# Antibody substitutions at an aromatic surface of a DUF551 protein

The binding site on the DUF551 domain-containing protein from Ceetrepovirus mixes aromatic rings and prolines with acidic side chains and exposed loop backbone. An antibody Fv must cover the nonpolar surface without leaving buried polar groups unpaired. The structures and binding effects described here, however plausible, are predictions rather than measurements.

Target sequence: MTKTLADMTPDERQACVGMWCKIGENWLIIMWIDGDEVGLTSPAWTTPFFETAAKITPRFDIPRAWMPDGTPVKDA

Starting Fv: VH: EVQLVQSGAEVKKPGESLKISCKGSGYTFMRHHIAWVRQMPGKGLEWMGMIFPFNSTTRYSPSFQGQVTISADKSITTAYLQWSSLKASDTAMYYCARLDLFSPEPSLYWGQGTLVTVSS VL: DIVMTQTPLSSPVTLGQPASISCRSSQSLVAQRGYTLLSWLQQRPGQPPRLLIYKASSRASGVPDRFSGSGAGTDFTLKISRVEAEDVGVYYCMQVLEEPLTFGGGTKVEIK

Co-folded model of the target and the binder:
């Protein structure tokens, strides 16, 4: 069973900021989370996506785009 | 503090090339779209296109596709707008903007503008 | 393309009196989760635009409460309850629902 943001604590959700997810055919980056509200950014266009936490499965199997605080990902 | 600082005013002749710049500071440059907006003298605002510096993805308004090139260099946190051959009708004020209208803390940051004058 | 139509083109107002600006979109600006993606911008003379109102009715940080936005679907209104000298400028509505992002033609507010 795939874990959505709704299955996470608030701290666990915030740790997912900067991770990839897929909604339909679109690859999106988790930009911000405010309670159940999730803002998603697309590399492909300017307009934002909004979704509920229950519809977002962060892709832990894909390297994140950036760290939760917005800083670049560094070599470990 | 988020700032966008644009290059200075330009006076050009038709047929010349031009590249103007927009340097962002006070935020993580790569994760925010930068849009370019044209304002012709005495006219309203026109969205020209944008770049997402993370991977340099660009999108253009149909009216500007093929007319300009938008680029960025994230190592120096700078976006660019470029013409290969200017026309007199390119005379306008050009703004860069970071559009963040949908976050829990919405913001809209604009550069100070770059006036481009193209005349023979 | 979503067409944004503003009226009036010019709004001369006596200092301290109200002003009202209309914006109409060619299609609904309601997005996912019911957000209305309509913003109002103010451009004072010689300055870049600044954000006044987002999501049709929410004031941006630092914007005085004499500015209010209202509307739904395709019809939107910006009101200034008591116009002050610093409110002189051009006001634009802007949709951010889909590309290309589009603006109304602008409404010039001036003191008569």
């Amino acid at each position: 069973m795939t874990k959505t943001l709704a299955d996470m604590t608030p701290d666990e959700r915030q740790a997912c900021v900067g991770m990839w997810c897929k909604i339909g055919e679109n690859w999106l980056i988790i930009m911000w989370i405010d309670g159940d509200e999730v803002g998603l950014t697309s590399p492909a266009w300017t307009t934002p996506f909004f979704e509920t936490a229950a519809k977002i499965t962060p892709r832990f199997d894909i390297p994140r785009a950036w760290m939760p605080d917005g800083t670049p990902v560094k070599d470990a | 503090e988020v700032q966008l600082v644009q290059s200075g005013a330009e006076v050009k002749k038709p047929g010349e090339s031009l590249k103007i710049s927009c340097k962002g500071s006070g935020y993580t440059f790569m994760r925010h779209h930068i849009a370019w907006v044209r304002q012709m003298p005495g006219k309203g605002l026109e969205w020209m296109g944008m770049i997402f510096p993370f991977n340099s993805t660009t999108r253009y308004s149909p009216s500007f596709q093929g007319q300009v090139t938008i680029s960025a260099d994230k190592s120096i946190t700078t976006a660019y707008l470029q013409w290969s051959s200017l026309k007199a009708s390119d005379t306008a004020m050009y703004y860069c903007a970071r559009l963040d209208l949908f976050s829990p803390e919405p913001s809209l940051y604009w550069g100070q503008g770059t006036l481009v004058t193209v005349s023979s | 393309d979503i067409v944004m139509t503003q009226t009036p083109l010019s709004s001369p107002v006596t200092l301290g009196q109200p002003a009202s600006i209309s914006c109409r979109s060619s299609q609904s600006l309601v997005a996912q989760r019911g957000y209305t993606l309509l913003s109002w911008l103010q451009q004072r003379p010689g300055q870049p635009p600044r954000l006044l109102i987002y999501k049709a009715s929410s004031r941006a940080s630092g914007v005085p409460d004499r500015f209010s936005g209202s509307g739904a679907g395709t019809d939107f209104t910006l009101k200034i309850s008591r116009v002050e000298a610093e409110d002189v400028g051009v006001y634009y509505c802007m949709q951010v629902l889909e590309e290309p992002l589009t603006f109304g033609g602008g409404t010039k507010v001036e003191i008569k």

Numbering is sequential along each chain and follows no antibody scheme. Each variant is compared with the parent sequence, meaning the best design up to that point.

## CDR-H2 and CDR-L1

The first variant changes heavy-chain Phe52, which lies against target Pro43 and Trp66, to Tyr. Per the model, this probably leaves affinity about the same. Tyr keeps the Pro43 contact but loses Trp66, while heavy-chain His32 and His33 gain contacts. The hydroxyl appears tolerated without benefit, and Phe stays.

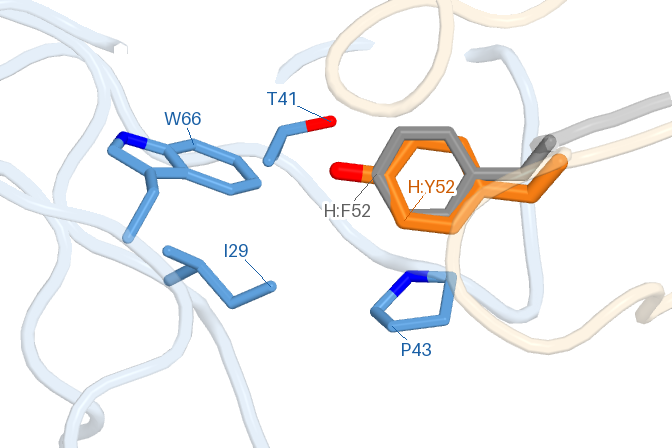
Heavy-chain Phe52 to Tyr, with the old side chain gray, the new one orange, and target Ile29, Thr41, Pro43 and Trp66 blue. Dashes in these pictures mark polar contacts in a single prediction; some don't hold up in repeat predictions, and the text doesn't count them.

Heavy-chain Arg59, which rests on target Trp45, is changed to Met. This variant's affinity is estimated to be higher than the parent's. Met only grazes target Ala44, but heavy-chain His33, Met50 and Leu99 gain contacts along target residues 44–46, while contacts with target Trp20 and Phe50 are lost elsewhere. Removing the long, charged side chain may let its neighbors settle against this loop. Met59 is carried forward.

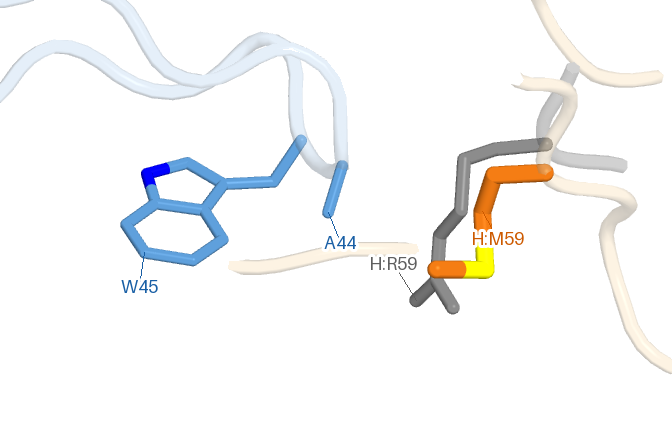
Heavy-chain Arg59 to Met beside target Ala44 and Trp45.

The next variant combines heavy-chain Met50 to Val with light-chain Gln32 to Val and Tyr35 to Leu. Met50 covers target Ala44, Trp45 and Thr46, Gln32 brushes target Glu51, and Tyr35 contacts target Phe50 and hydrogen-bonds to Glu37. Predicted affinity decreases, so the parent stays. Val50 retains only Thr46, Val32 has no stable contact, and Leu35 retains only Phe50. The loss cannot be assigned to any one substitution.

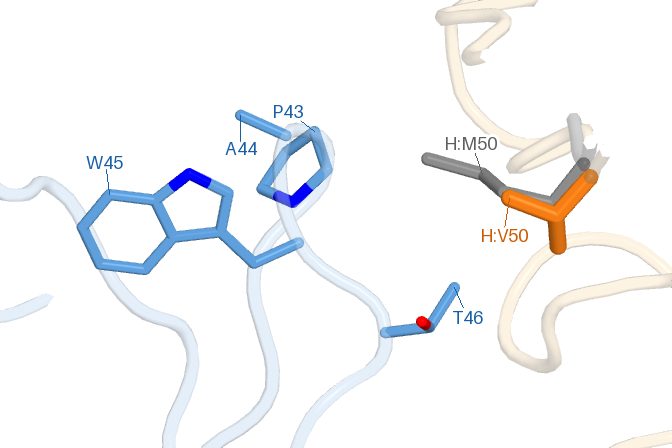
Heavy-chain Met50 to Val beside target Pro43, Ala44, Trp45 and Thr46.

Light-chain Tyr35 to Asn alters that same partner of target Glu37 and Phe50 on its own. With it applied, binding is expected to be roughly maintained. Asn loses the Glu37 hydrogen bond and scarcely reaches Phe50, while heavy-chain His33 gains a bond to the backbone of target Pro43. The tyrosine's contacts therefore seem dispensable, although the parent keeps it.

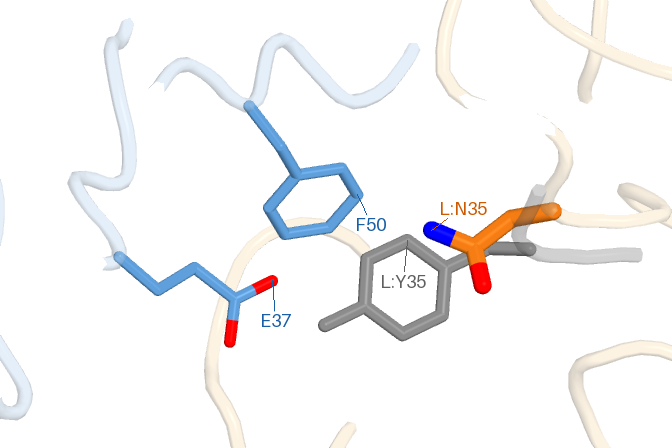
Light-chain Tyr35 to Asn beside target Glu37 and Phe50.

## CDR-H1, CDR-L1 and neighboring loops

Heavy-chain His33 to Gln is paired with heavy-chain Ser103 to Trp. His33 hydrogen-bonds to the target backbone at Ser42 and Trp45, whereas Ser103 just reaches target Trp32. The computed effect on binding is strongly unfavorable, and the complex cannot be reliably modelled. Gln may miss the histidine's bonding geometry, or Trp may be too bulky.

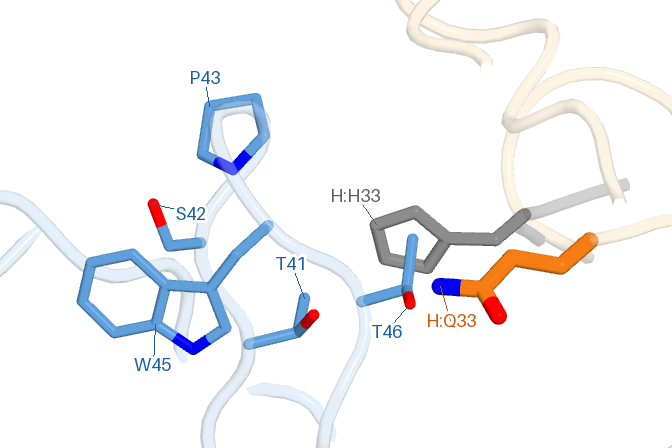
Heavy-chain His33 to Gln with target Ser42, Pro43, Trp45 and Thr46.

Light-chain Arg33, which forms a salt bridge with target Glu37 and lies along Phe50 and Glu51, is changed to Gly. Per the model, this probably lowers affinity sharply. No dependable binding geometry emerges. Gly removes both the charge and the long side chain, which likely suit this acidic, partly aromatic patch, and it may also loosen the loop.

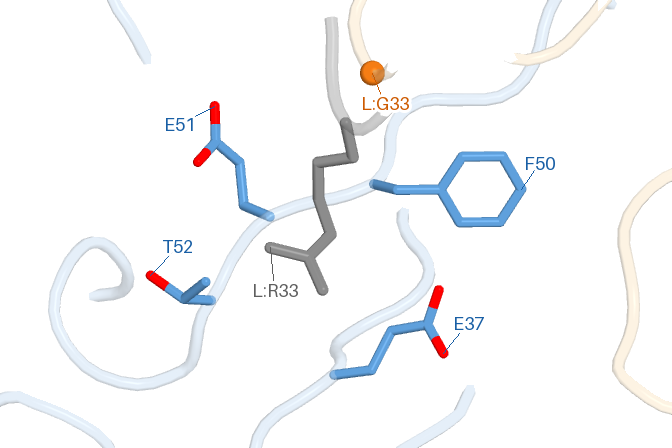
Light-chain Arg33 to Gly with target Glu37, Phe50, Glu51 and Thr52.

Heavy-chain Arg31, in contact with target Met31, Trp66 and Gly70, is changed to Phe. Affinity is estimated to be far below the parent's, and the Fv's placement is uncertain. A rigid ring may not fit where the flexible arginine lies, even among largely nonpolar neighbors.

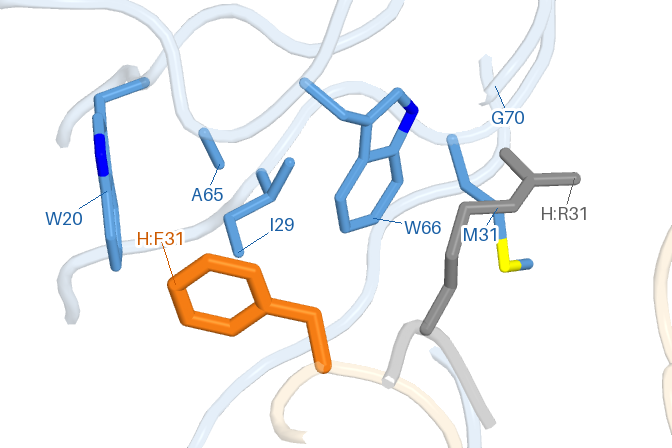
Heavy-chain Arg31 to Phe with target Met31, Trp66 and Gly70.

Heavy-chain Met30 to Thr and Phe52 to Leu alter two partners of target Trp66. Met30 also touches target Pro72, and Phe52 touches target Ile29 and Pro43. Predicted affinity falls steeply, with no reliable structure to inspect. Shrinking both side chains plausibly uncovers the surface around Trp66, but their separate effects are unknown. The parent still carries only heavy-chain Arg59 to Met.

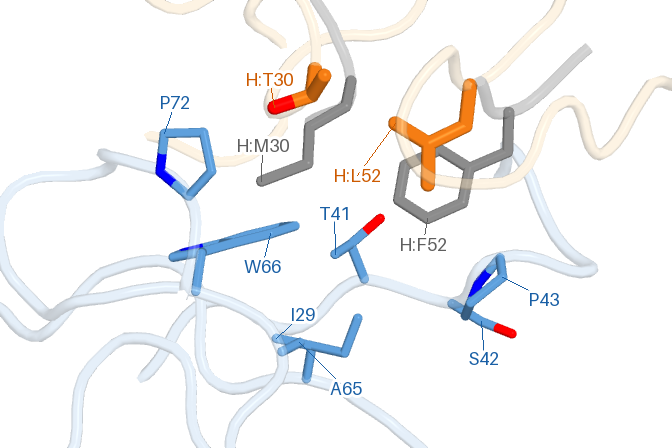
Heavy-chain Met30 to Thr and Phe52 to Leu with target Ile29, Pro43, Trp66 and Pro72.

## CDR-H3, CDR-L3 and the surrounding contacts

Heavy-chain Met50 to Val, at the contact with target residues 44–46, is now combined with heavy-chain Phe102 to Pro. Phe102 touches target Met31, Leu40, Thr41 and residues 46–48, and its backbone hydrogen-bonds to target Trp32. With both applied, binding is expected to be enhanced. Val50 touches only Thr46, while Pro102 sits against target Met31, Gly39, Leu40, Thr41 and Pro48 without the hydrogen bond. Proline may stiffen CDR-H3 in a useful shape, though its effect is not isolated. Both substitutions enter the parent sequence.

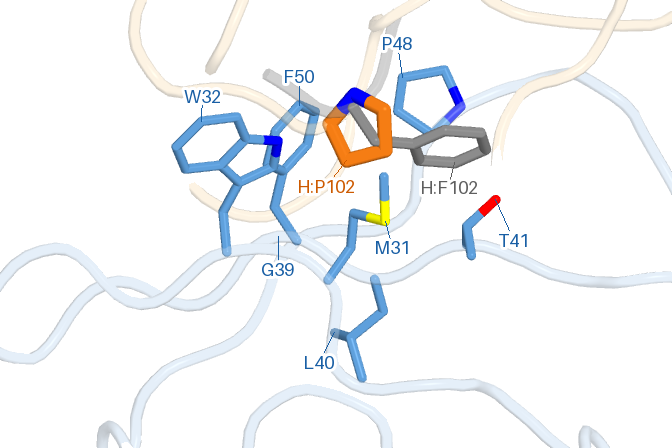
Heavy-chain Phe102 to Pro among target Met31, Trp32, Leu40, Thr41 and Pro48.

The next variant carries heavy-chain Arg31 to Phe, Asn55 to Tyr and Pro102 to Tyr. Arg31 meets target Met31, Trp66 and Gly70, Asn55 meets target Pro43, and Pro102 occupies the patch just described. The modelled effect on binding is strongly unfavorable, and no trustworthy pose results. Phe31, damaging alone, could suffice to explain this.

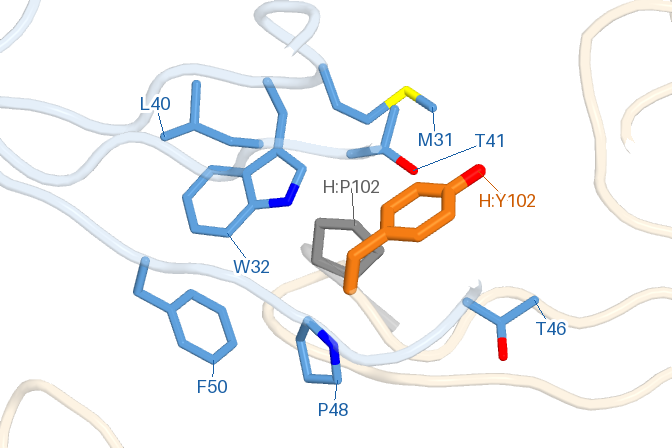
Heavy-chain Pro102 to Tyr with target Met31, Leu40, Thr41 and Pro48.

Heavy-chain Arg31 to Phe, at the same site beside target Trp66, is then paired with light-chain Leu101 to Asn. Leu101 lightly contacts target Thr46 and Thr47. Per the model, the pair probably weakens binding greatly. The complex is again poorly defined, which points to the shared Phe31 and says little about Asn101.

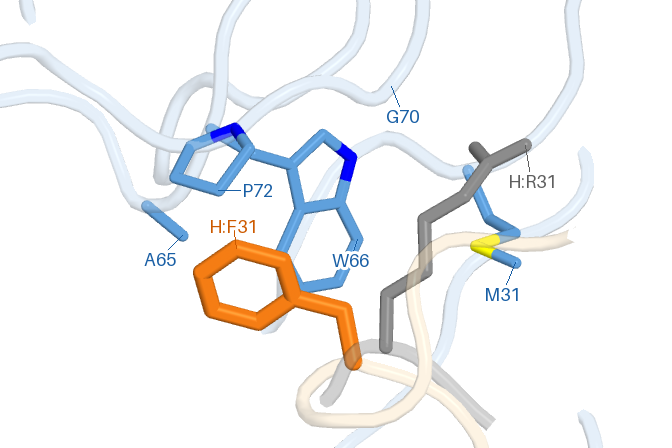
Heavy-chain Arg31 to Phe, laid onto the parent's pose, with target Met31, Trp66 and Gly70.

Heavy-chain Thr28 to Ile and Val50 to Met accompany light-chain Glu99 to Pro. Thr28 hydrogen-bonds to the backbone of target Gly70, and Val50 touches target Thr46. Glu99 contacts target Trp45 and bonds to both the backbone and side chain of Thr46. Affinity is estimated to be far higher than the parent's.

Ile28 still touches Gly70, but the hydrogen bonds of Thr28 and Glu99 are gone. Light-chain Pro99 and heavy-chain Met50, His33 and Leu99 now gather around target Trp45, and His33 shifts one hydrogen bond from the backbone of Trp45 to that of target Pro43. Better burial of the tryptophan may outweigh the lost polar contacts, though no single substitution can be credited. All three are carried forward.

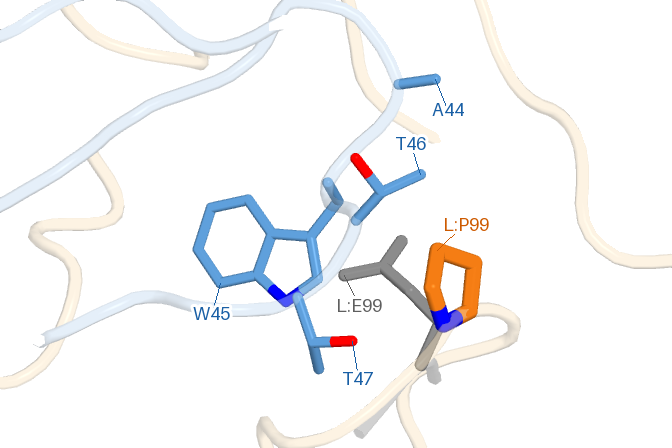
Light-chain Glu99 to Pro beside target Ala44, Trp45, Thr46 and Thr47.

Heavy-chain His33 to Phe is combined with heavy-chain Ser103 to Ile. His33 now bonds to the backbone of target Ser42 and Pro43, while Ser103 skims target Trp32 and Phe50. Predicted affinity drops sharply, and the binding mode is unresolved. Phe cannot make the histidine's hydrogen bonds, a likely cost, although Ile103 may contribute.

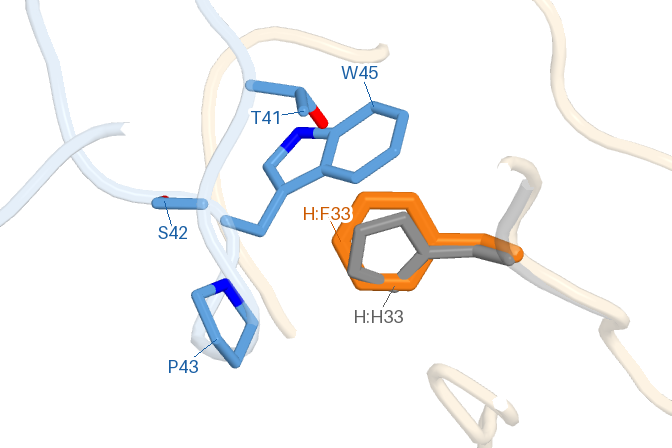
Heavy-chain His33 to Phe, laid onto the parent's pose, with target Ser42, Pro43 and Trp45.

Heavy-chain Ser103 to Met joins light-chain Arg33 to Gly and Pro99 to Met. Ser103 makes only marginal contact, Arg33 pairs with target Glu37, and Pro99 rests on target Trp45. With these applied, binding is expected to be reduced. Met103 reaches target Met31 and Met99 keeps Trp45, but Gly33 makes no lasting contact. The missing arginine is a likely cause, given its earlier removal alone.

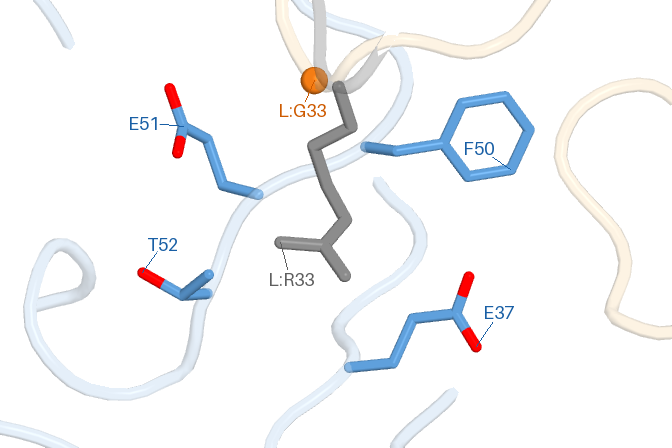
Light-chain Arg33 to Gly near target Glu37, Phe50, Glu51 and Thr52.

Heavy-chain Ile28 to Tyr, Met50 to Leu and Pro102 to Tyr replace residues that touch target Gly70, Trp45 and Phe50, respectively. The computed effect on binding is strongly unfavorable. Yet all three contacts persist, and Tyr102 adds hydrogen bonds to target Trp32 and Trp45. Heavy-chain Asn55 and Leu101 lose their hold on target Pro43 and Phe49, but the contacts do not readily explain so large a decline.

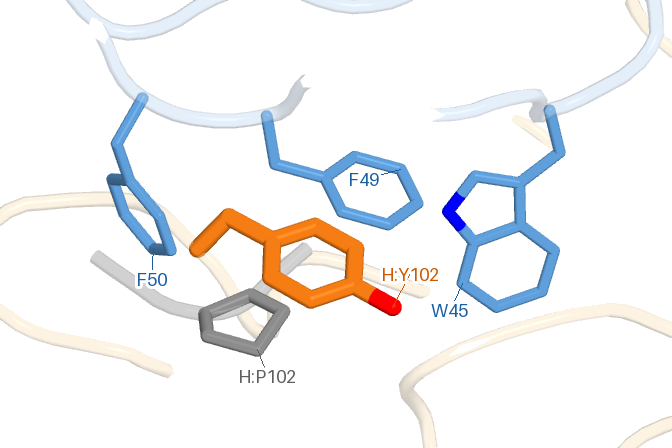
Heavy-chain Pro102 to Tyr beside target Trp45, Phe49 and Phe50.

## The target loop from Pro43 to Phe49

Light-chain Val96, whose backbone hydrogen-bonds to target Trp45, is changed to Leu. Per the model, affinity probably changes little. Leu keeps the bond and adds packing against Trp45. The useful interaction may be the backbone bond, which either residue supplies, and Val stays.

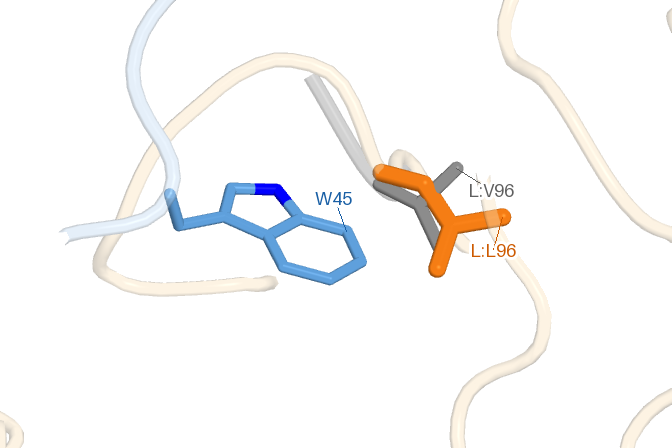
Light-chain Val96 to Leu beside target Trp45.

Heavy-chain Asn55 to Pro and light-chain Leu37 to Tyr alter partners of target Pro43 and Phe49, respectively. Affinity is estimated to be far lower than the parent's. Tyr37 keeps Phe49, whereas Pro55 moves to target Trp20 and Ala65, and heavy-chain Phe54 loses target Trp66. Proline may distort CDR-H2, but a cost from the larger Tyr37 cannot be excluded.

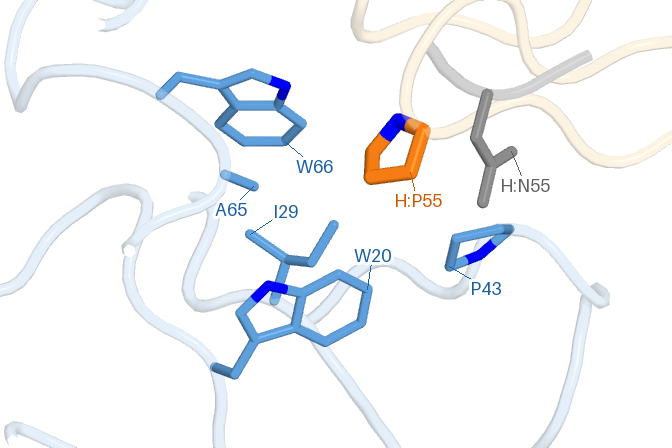
Heavy-chain Asn55 to Pro with target Trp20, Pro43, Ala65 and Trp66.

## The interface as a whole

The best design carries heavy-chain Thr28 to Ile, Arg59 to Met and Phe102 to Pro, plus light-chain Glu99 to Pro. Heavy-chain position 50 has returned to Met. The interface is modelled with confidence, and predicted binding is far better than that of the starting Fv.

Final Fv: VH: EVQLVQSGAEVKKPGESLKISCKGSGYIFMRHHIAWVRQMPGKGLEWMGMIFPFNSTTMYSPSFQGQVTISADKSITTAYLQWSSLKASDTAMYYCARLDLPSPEPSLYWGQGTLVTVSS VL: DIVMTQTPLSSPVTLGQPASISCRSSQSLVAQRGYTLLSWLQQRPGQPPRLLIYKASSRASGVPDRFSGSGAGTDFTLKISRVEAEDVGVYYCMQVLEPPLTFGGGTKVEIK

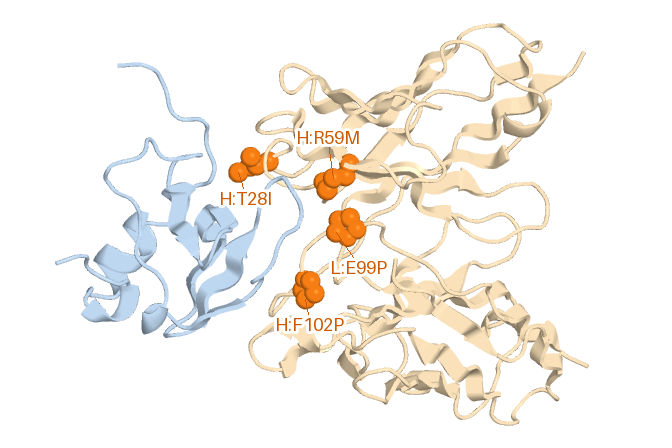
The final complex, with the target pale blue, the Fv pale orange and side chains that differ from the start as orange spheres.

The predictions favor a largely nonpolar setting for target Ala44 and Trp45, supplied by heavy-chain Met50, Met59, Leu99 and Leu101 and light-chain Pro99 and Leu101. Beside them, heavy-chain His33 hydrogen-bonds to the target backbone. Target Trp66 is covered by flexible heavy-chain Met30 and Arg31 and aromatic Phe52 and Phe54, while target Glu37 is matched by the positive charge of light-chain Arg33. Of the retained substitutions, only heavy-chain Met59 is supported on its own. Ile28 and the two prolines are favored within combinations.

The predictions tolerate Tyr at heavy-chain 52, Asn at light-chain 35 and Leu at light-chain 96. They disfavor Phe at heavy-chain 31 and Gly at light-chain 33, along with the tested combinations that replace heavy-chain His33 and Ser103, shrink the partners of target Trp66, replace heavy-chain Asn55 or put Tyr at heavy-chain 102. Overall, they favor close packing around target Trp45 and Trp66 with a few well-placed polar interactions, rather than simply more hydrogen bonds.